# A minibinder against CowN

The binder covers a mostly helical patch of the N(2)-fixation sustaining protein CowN from Beijerinckia indica subsp. indica. Aromatic rings and prolines lie there among polar and charged side chains, with a short loop at one edge.

Target sequence: MTAQVDRYVSFKGIDWVGRSREIFARLQSHIDQANSPFWPYFTRQRKLAHSQGLDDLRVLHNYLPTLRELLENMGDLKTLGMLEELEQICM

Starting binder, 65 residues: NKLDPEKYSSPFERIATIGVNYAKELGVSPDRALDIANYLYRLLSKQGKSEEEIIEYVKKALERQ

In silico complex, binder last:
Amino acid sequence: MTAQVDRYVSFKGIDWVGRSREIFARLQSHIDQANSPFWPYFTRQRKLAHSQGLDDLRVLHNYLPTLRELLENMGDLKTLGMLEELEQICM
Amino acid sequence: NKLDPEKYSSPFERIATIGVNYAKELGVSPDRALDIANYLYRLLSKQGKSEEEIIEYVKKALERQ
């Protein structure tokens, strides 16, 4: 069993967990600034989703249209691009 | 503690802020207001509803809570 634990391989060779984590790392500055009521709510929804067994990829998917609008309005085009790339690949 | 919708350039954020303020008046949780605002904004925007029309739908949905 130890040999399989030593290697991570997705079905398509894409690190969904890592990409989701990178997007959330960038979202963290918006969350910390809390410039609208959406960001604290989003944080609570992420925690709720995790308690229900949903991963961060599902969380991003559930809020994708809202996140796209907010990132576009804020001018965070790099995070928006990362999110759209992830959507095209596996959402 | 009342938020100012006019400080937001995003239509969704203005609608959500108005919803949160109204929920507070009704004793409904802010998270429920955000759930309703997110759902109705995405649904009704696709139907071509204006920001003002969507606000009215959000308020009516909150009154049923």
């Amino acid at each position: 069993m130890t040999a399989q634990v030593d290697r991570y391989v997705s079905f398509k060779g894409i690190d969904w967990v890592g990409r989701s984590r990178e997007i959330f790392a960038r979202l963290q500055s918006h969350i910390d600034q809390a410039n609208s009521p959406f960001w604290p709510y989003f944080t609570r929804q992420r925690k709720l989703a995790h308690s229900q067994g949903l991963d961060d990829l599902r969380v991003l998917h559930n809020y994708l249209p809202t996140l796209r609008e907010l990132l576009e309005n804020m001018g965070d085009l790099k995070t928006l691009g990362m999110l759209e790339e992830l959507e095209q690949i596996c959402m | 503690n009342k938020l100012d919708p006019e400080k937001y350039s995003s239509p969704f954020e203005r609608i959500a802020t108005i919803g949160v303020n109204y929920a507070k008046e009704l004793g409904v949780s802010p998270d429920r207001a955000l759930d309703i605002a997110n759902y109705l904004y995405r649904l009704l925007s696709k139907q071509g509803k204006s920001e003002e029309e969507i606000i009215e739908y959000v308020k009516k949905a909150l009154e049923r809570q």

All structures and outcomes here are computed predictions about the interface, with no experiment behind them. Substitutions are always in the binder, and each variant is built on and compared with the reference, the best design so far.

## Contacts from the two binder helices

Binder Phe12, in helix 1, touches target Phe38, Thr66 and Glu69, while Leu34, in helix 2, touches target Phe38 and Tyr41. How do Phe12→Tyr and Leu34→Glu together affect binding?

Very unfavourably: predicted binding suffers greatly. The binder cannot be placed reliably, so there are no new contacts to interpret. Adding polar groups to a hydrophobic patch may be costly, but neither substitution can be singled out.

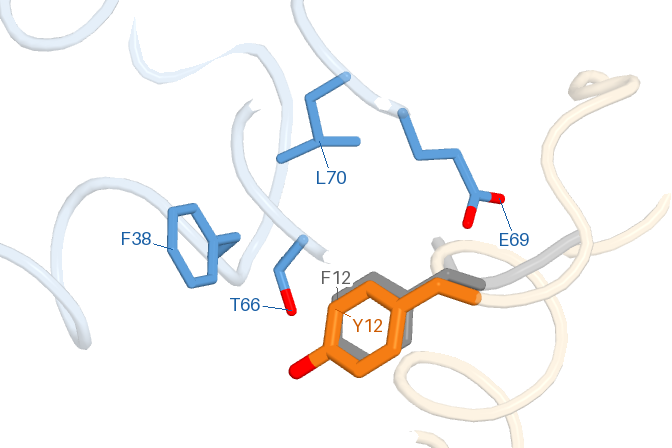
Phe12→Tyr near target Phe38, Thr66 and Glu69, with the old side chain gray, the new one orange and target residues blue. Dashes in these pictures mark polar contacts in a single prediction; the discussion ignores those that don't recur across predictions.

Arg42, in binder helix 2, hydrogen-bonds to target Pro65 and Thr66 and forms a salt bridge with Glu69. Is binding tighter or looser after Arg42→Gly?

Much tighter, by prediction, and this variant becomes the reference. Glycine only grazes Pro65, but hydrogen bonds appear from binder Ser9 to target Asn73 and from binder Asn38 to the target's Asn62 backbone. Arginine's bulk probably hinders the overall fit despite its own contacts.

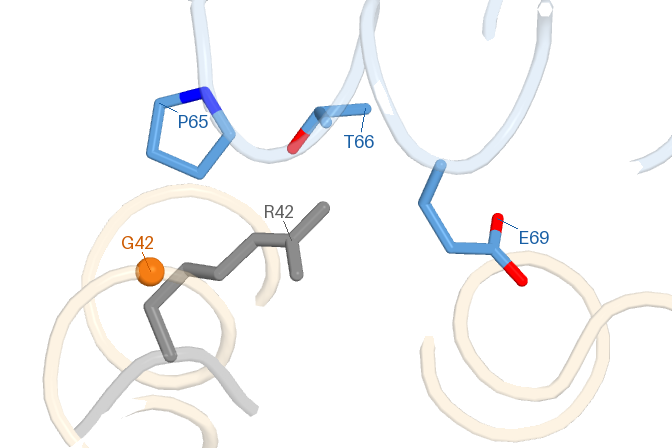
Arg42→Gly beside target Pro65, Thr66 and Glu69.

Binder Glu13, in helix 1, hydrogen-bonds to target Ser36 and touches Leu70; binder Tyr41, in helix 2, rests on target Glu69. Do Glu13→Thr and Tyr41→Phe strengthen the binder's hold?

Yes, modelled binding strengthens, and both carry forward. Threonine keeps the Ser36 bond, while phenylalanine spreads across target Pro65, Thr66 and Glu69. The broader nonpolar contact may help, though the credit cannot be divided.

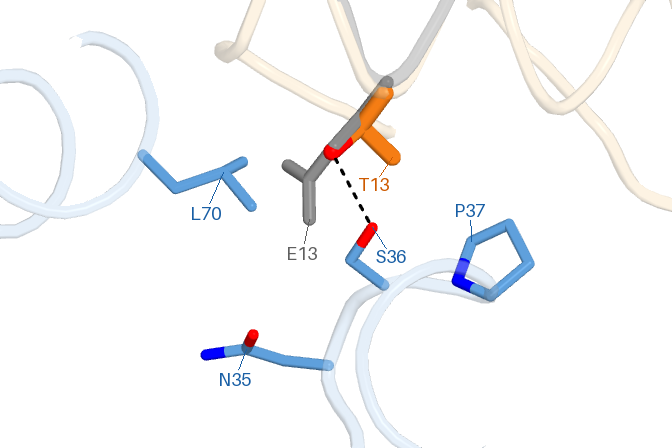
Glu13→Thr beside target Ser36, Pro37 and Leu70.

## Around target Pro65 and Thr66

Binder Asn38, in helix 2, hydrogen-bonds to target Asn62 and Thr66, and binder Phe41 covers target Pro65, Thr66 and Glu69. What is the effect of Asn38→Phe with Phe41→His?

Predicted binding suffers badly. The new phenylalanine meets target Tyr63 and Thr66 without hydrogen bonds, and histidine exchanges the ring packing for a bond to Glu69. Either loss could be responsible.

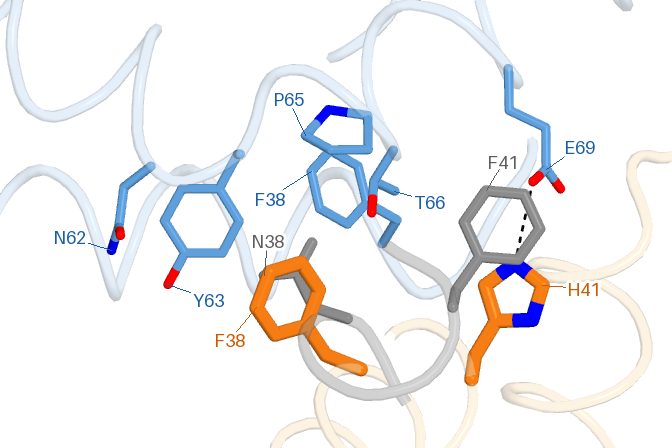
Asn38→Phe and Phe41→His near target Asn62, Tyr63, Pro65, Thr66 and Glu69.

Binder Phe12 lies against target Phe38 and Thr66, its backbone bonded to Glu69. Does Phe12→Tyr alone make binding tighter or looser?

Far looser, as modelled. Tyrosine keeps those contacts and reaches target Leu70, but binder Asn38 loses its bond to target Asn62 and binder Phe41 leaves target Pro65. Accommodating the hydroxyl probably displaces the binder.

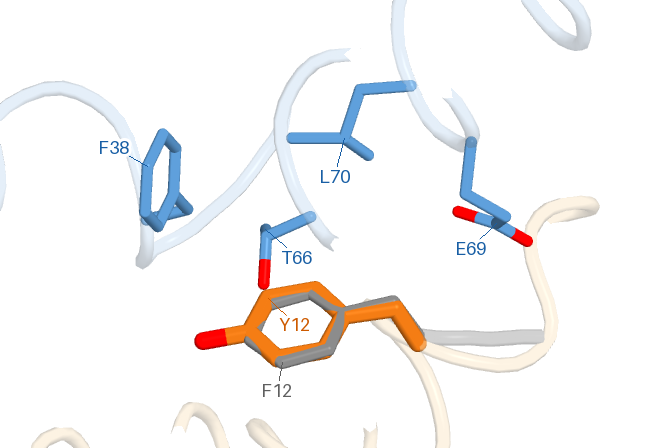
Phe12→Tyr among target Phe38, Thr66, Glu69 and Leu70.

Leu3, in the binder's opening loop, touches target Pro37, and binder Gly42 skims target Pro65. Do Leu3→Gly and Gly42→Val strengthen the hold?

No, predicted binding weakens. Position 3 loses steady contact. Valine packs against Pro65, but binder Phe41 no longer does, and Asn38 again loses its bond to target Asn62. Crowding at position 42 is plausible, although the missing leucine may contribute.

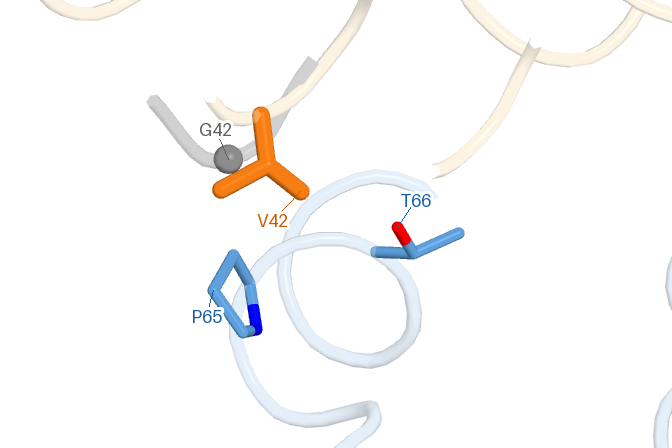
Gly42→Val beside target Pro65 and Thr66.

## Around target Pro37 and Tyr41

Binder Leu34 and Asp35 both lean on target Tyr41, and the aspartate also hydrogen-bonds to it. What do Leu34→Met and Asp35→His do to binding?

The predicted effect is neutral, so the reference stands. Methionine reaches target Pro37, Phe38 and Tyr41, while histidine scarcely meets Tyr41. A gain and a loss may cancel, or neither may matter much.

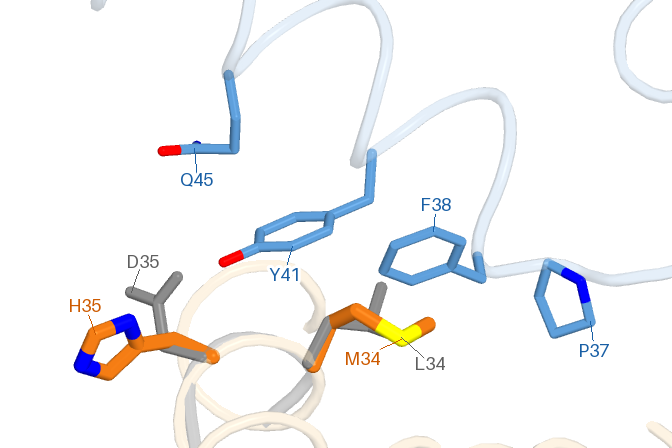
Leu34→Met and Asp35→His near target Pro37, Phe38, Tyr41 and Gln45.

Thr17, in binder helix 1, only brushes target Pro37. Is binding tighter or looser after Thr17→Val?

Slightly tighter in the prediction, and valine joins the reference. It settles against Pro37, while binder Leu3 loses that contact. Replacing a hydroxyl with a methyl likely suits proline's nonpolar ring.

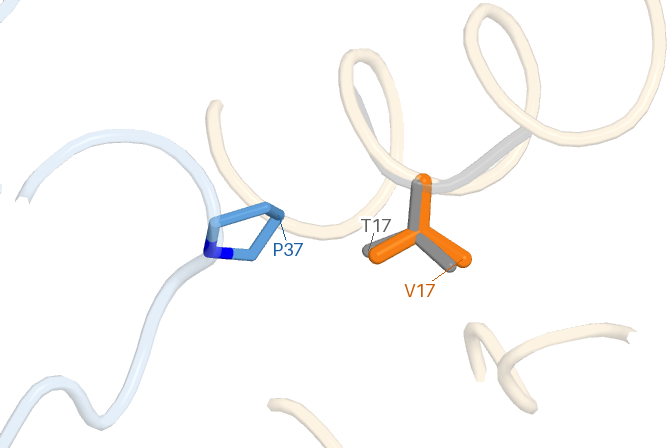
Thr17→Val beside target Pro37.

## The flanks at target Glu69 and Ser36

Binder Pro11, in helix 1, lightly touches target Glu69 and Asn73; binder Phe41 lies across target Pro65, Thr66 and Glu69. Do Pro11→Asn and Phe41→Trp strengthen binding?

No, predicted binding stays roughly level, and neither is kept. Asparagine's backbone bonds to Glu69, and tryptophan retains the packing while bonding to Pro65's backbone. These added hydrogen bonds bring no evident benefit.

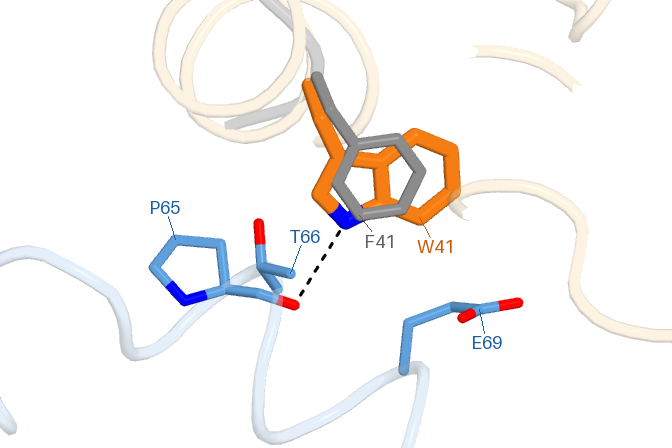
Phe41→Trp beside target Pro65, Thr66 and Glu69.

Binder Leu34 contacts target Tyr41. How does Leu34→Phe affect binding?

Computed binding is essentially unaltered, and leucine stays. The ring adds target Pro37 and Phe38, but binder Thr13 leaves target Ser36 and binder Val17 leaves Pro37. It seems to trade one set of contacts for another.

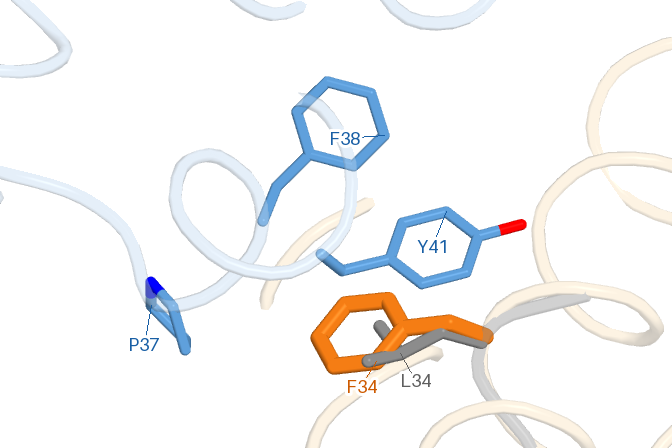
Leu34→Phe near target Pro37, Phe38 and Tyr41.

Binder Thr13 touches and hydrogen-bonds to target Ser36. Is the hold tighter or looser after Thr13→Asp?

Neither, really, in the model, so threonine remains. Aspartate makes the same contacts with Ser36, suggesting that either short polar side chain can serve here.

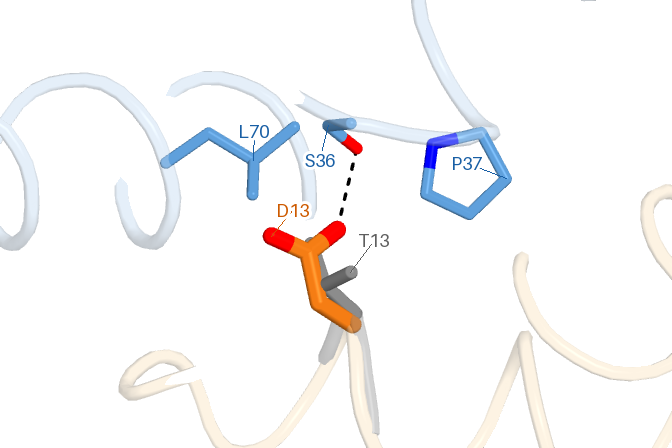
Thr13→Asp near target Ser36, Pro37 and Leu70.

With binder Thr13 on target Ser36 and binder Leu34 on target Tyr41, does combining Thr13→Asp and Leu34→Phe strengthen binding?

No, expected binding stays about where it is, and the reference is unchanged. Aspartate bonds to Ser36 and both new residues reach target Pro37, but binder Val17 loses that proline and binder Ser10 loses its bond to target Glu69. The exchange appears even.

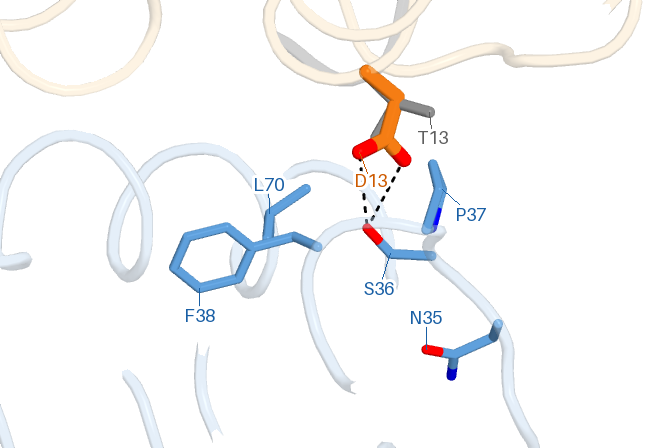
Thr13→Asp near target Asn35, Ser36, Pro37 and Phe38.

## Along the target helix from Asn62 to Asn73

Ser9, in the binder's loop, hydrogen-bonds to target Asn73, while binder Gly42 hardly meets target Pro65. What is the effect of Ser9→Asn with Gly42→Phe?

It is strongly unfavourable for predicted binding. Asparagine loses the bonds to Asn73. The new ring takes over target Pro65 and Thr66 from binder Phe41, and binder Asn38 loses its bond to target Asn62. This again suggests crowding at position 42, though the loop substitution may share the blame.

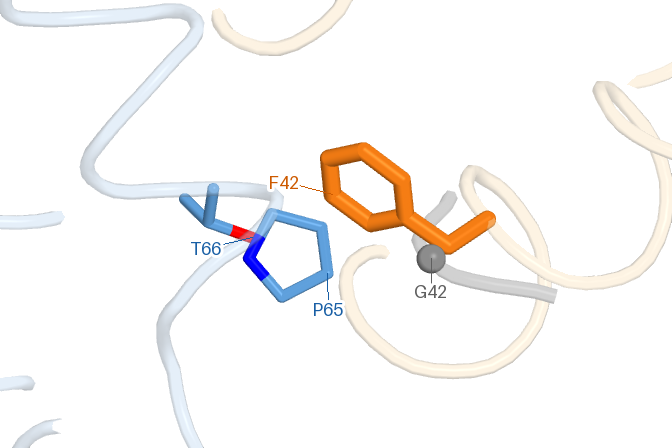
Gly42→Phe beside target Pro65 and Thr66.

Binder Ser9 bonds to target Asn73 through both side chain and backbone, and binder Leu34 touches target Tyr41. Is binding tighter or looser after Ser9→Lys with Leu34→Phe?

Slightly looser, as computed. Lysine only grazes Asn73, while phenylalanine covers target Pro37, Phe38 and Tyr41. Since Leu34→Phe alone is neutral, losing serine's hydrogen bonds is the likelier cause.

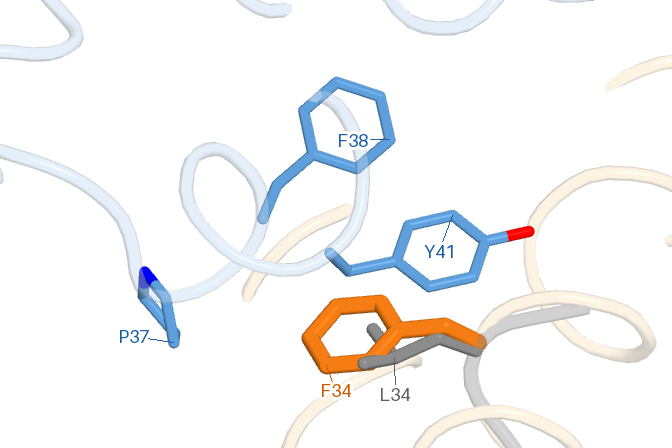
Leu34→Phe beside target Pro37, Phe38 and Tyr41.

Binder Asn38 rests on target Tyr63 and bonds to Thr66 and the Asn62 backbone. Does Asn38→Leu strengthen the hold?

No, predicted binding becomes far weaker. Leucine touches target Phe38, Tyr41, Tyr63 and Thr66, but its side chain cannot form hydrogen bonds. The two residues are similar in size, so the amide's polar links probably matter more than the extra packing.

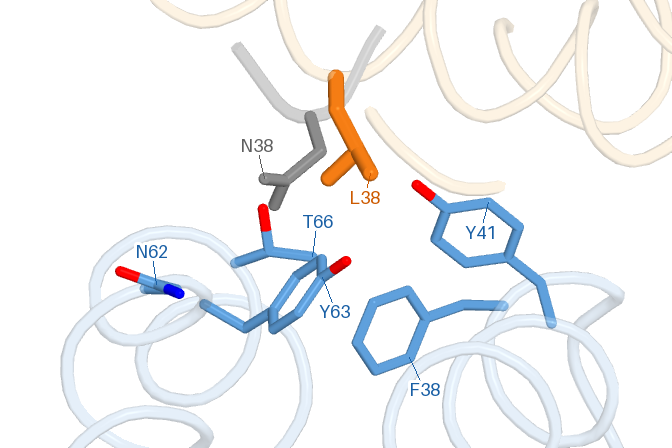
Asn38→Leu among target Phe38, Tyr41, Asn62, Tyr63 and Thr66.

Binder Pro11 makes only glancing contact with target Glu69 and Asn73. How does Pro11→Tyr affect binding?

Modelled binding is about the same, and proline stays. Tyrosine bonds to Glu69 only through its backbone, which suggests that this side chain matters little to the interface.

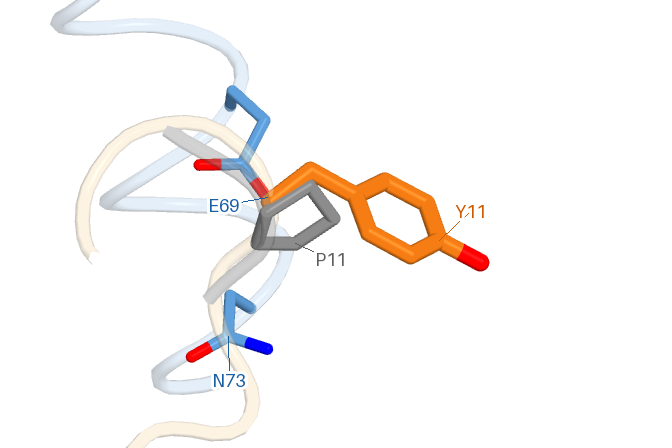
Pro11→Tyr near target Glu69 and Asn73.

## The whole interface

The best design carries Glu13→Thr, Thr17→Val, Tyr41→Phe and Arg42→Gly. Its interface is modelled with confidence, and its predicted binding is far better than that of the start.

Final sequence: NKLDPEKYSSPFTRIAVIGVNYAKELGVSPDRALDIANYLFGLLSKQGKSEEEIIEYVKKALERQ

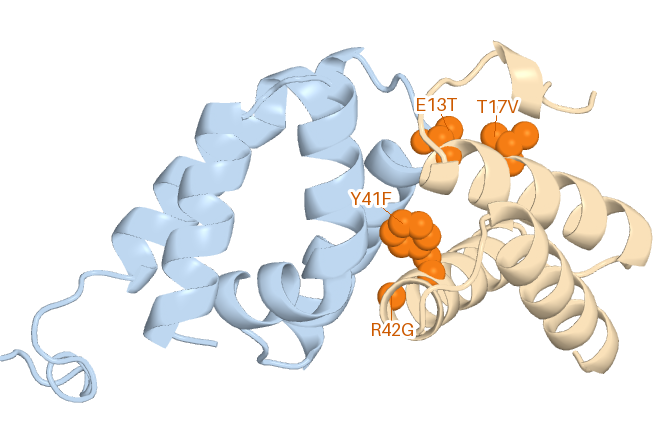
The final complex, with the target pale blue, the binder pale orange and side chains that differ from the start as orange spheres.

The predictions favour a precise fit around target Thr66. On the binder, that means asparagine at 38 to link target Asn62 and Thr66, phenylalanine at 12 against target Phe38, and phenylalanine or tryptophan at 41 across target Pro65, Thr66 and Glu69. Glycine at binder position 42 appears to leave room for that fit.

Towards the edges, they modestly favour binder Val17 on target Pro37 and, less certainly, binder Ser9 on target Asn73. Threonine or aspartate at 13 suits target Ser36. Binder Asp31 forms a salt bridge with target Arg44 and binder Asp35 bonds to target Tyr41, though neither is varied alone. Binder position 34 accepts several hydrophobic side chains, and position 11 is tolerant.

The predictions argue against tyrosine at binder position 12, a nonpolar residue at 38 and bulk at 42, even when such a side chain makes more contacts of its own.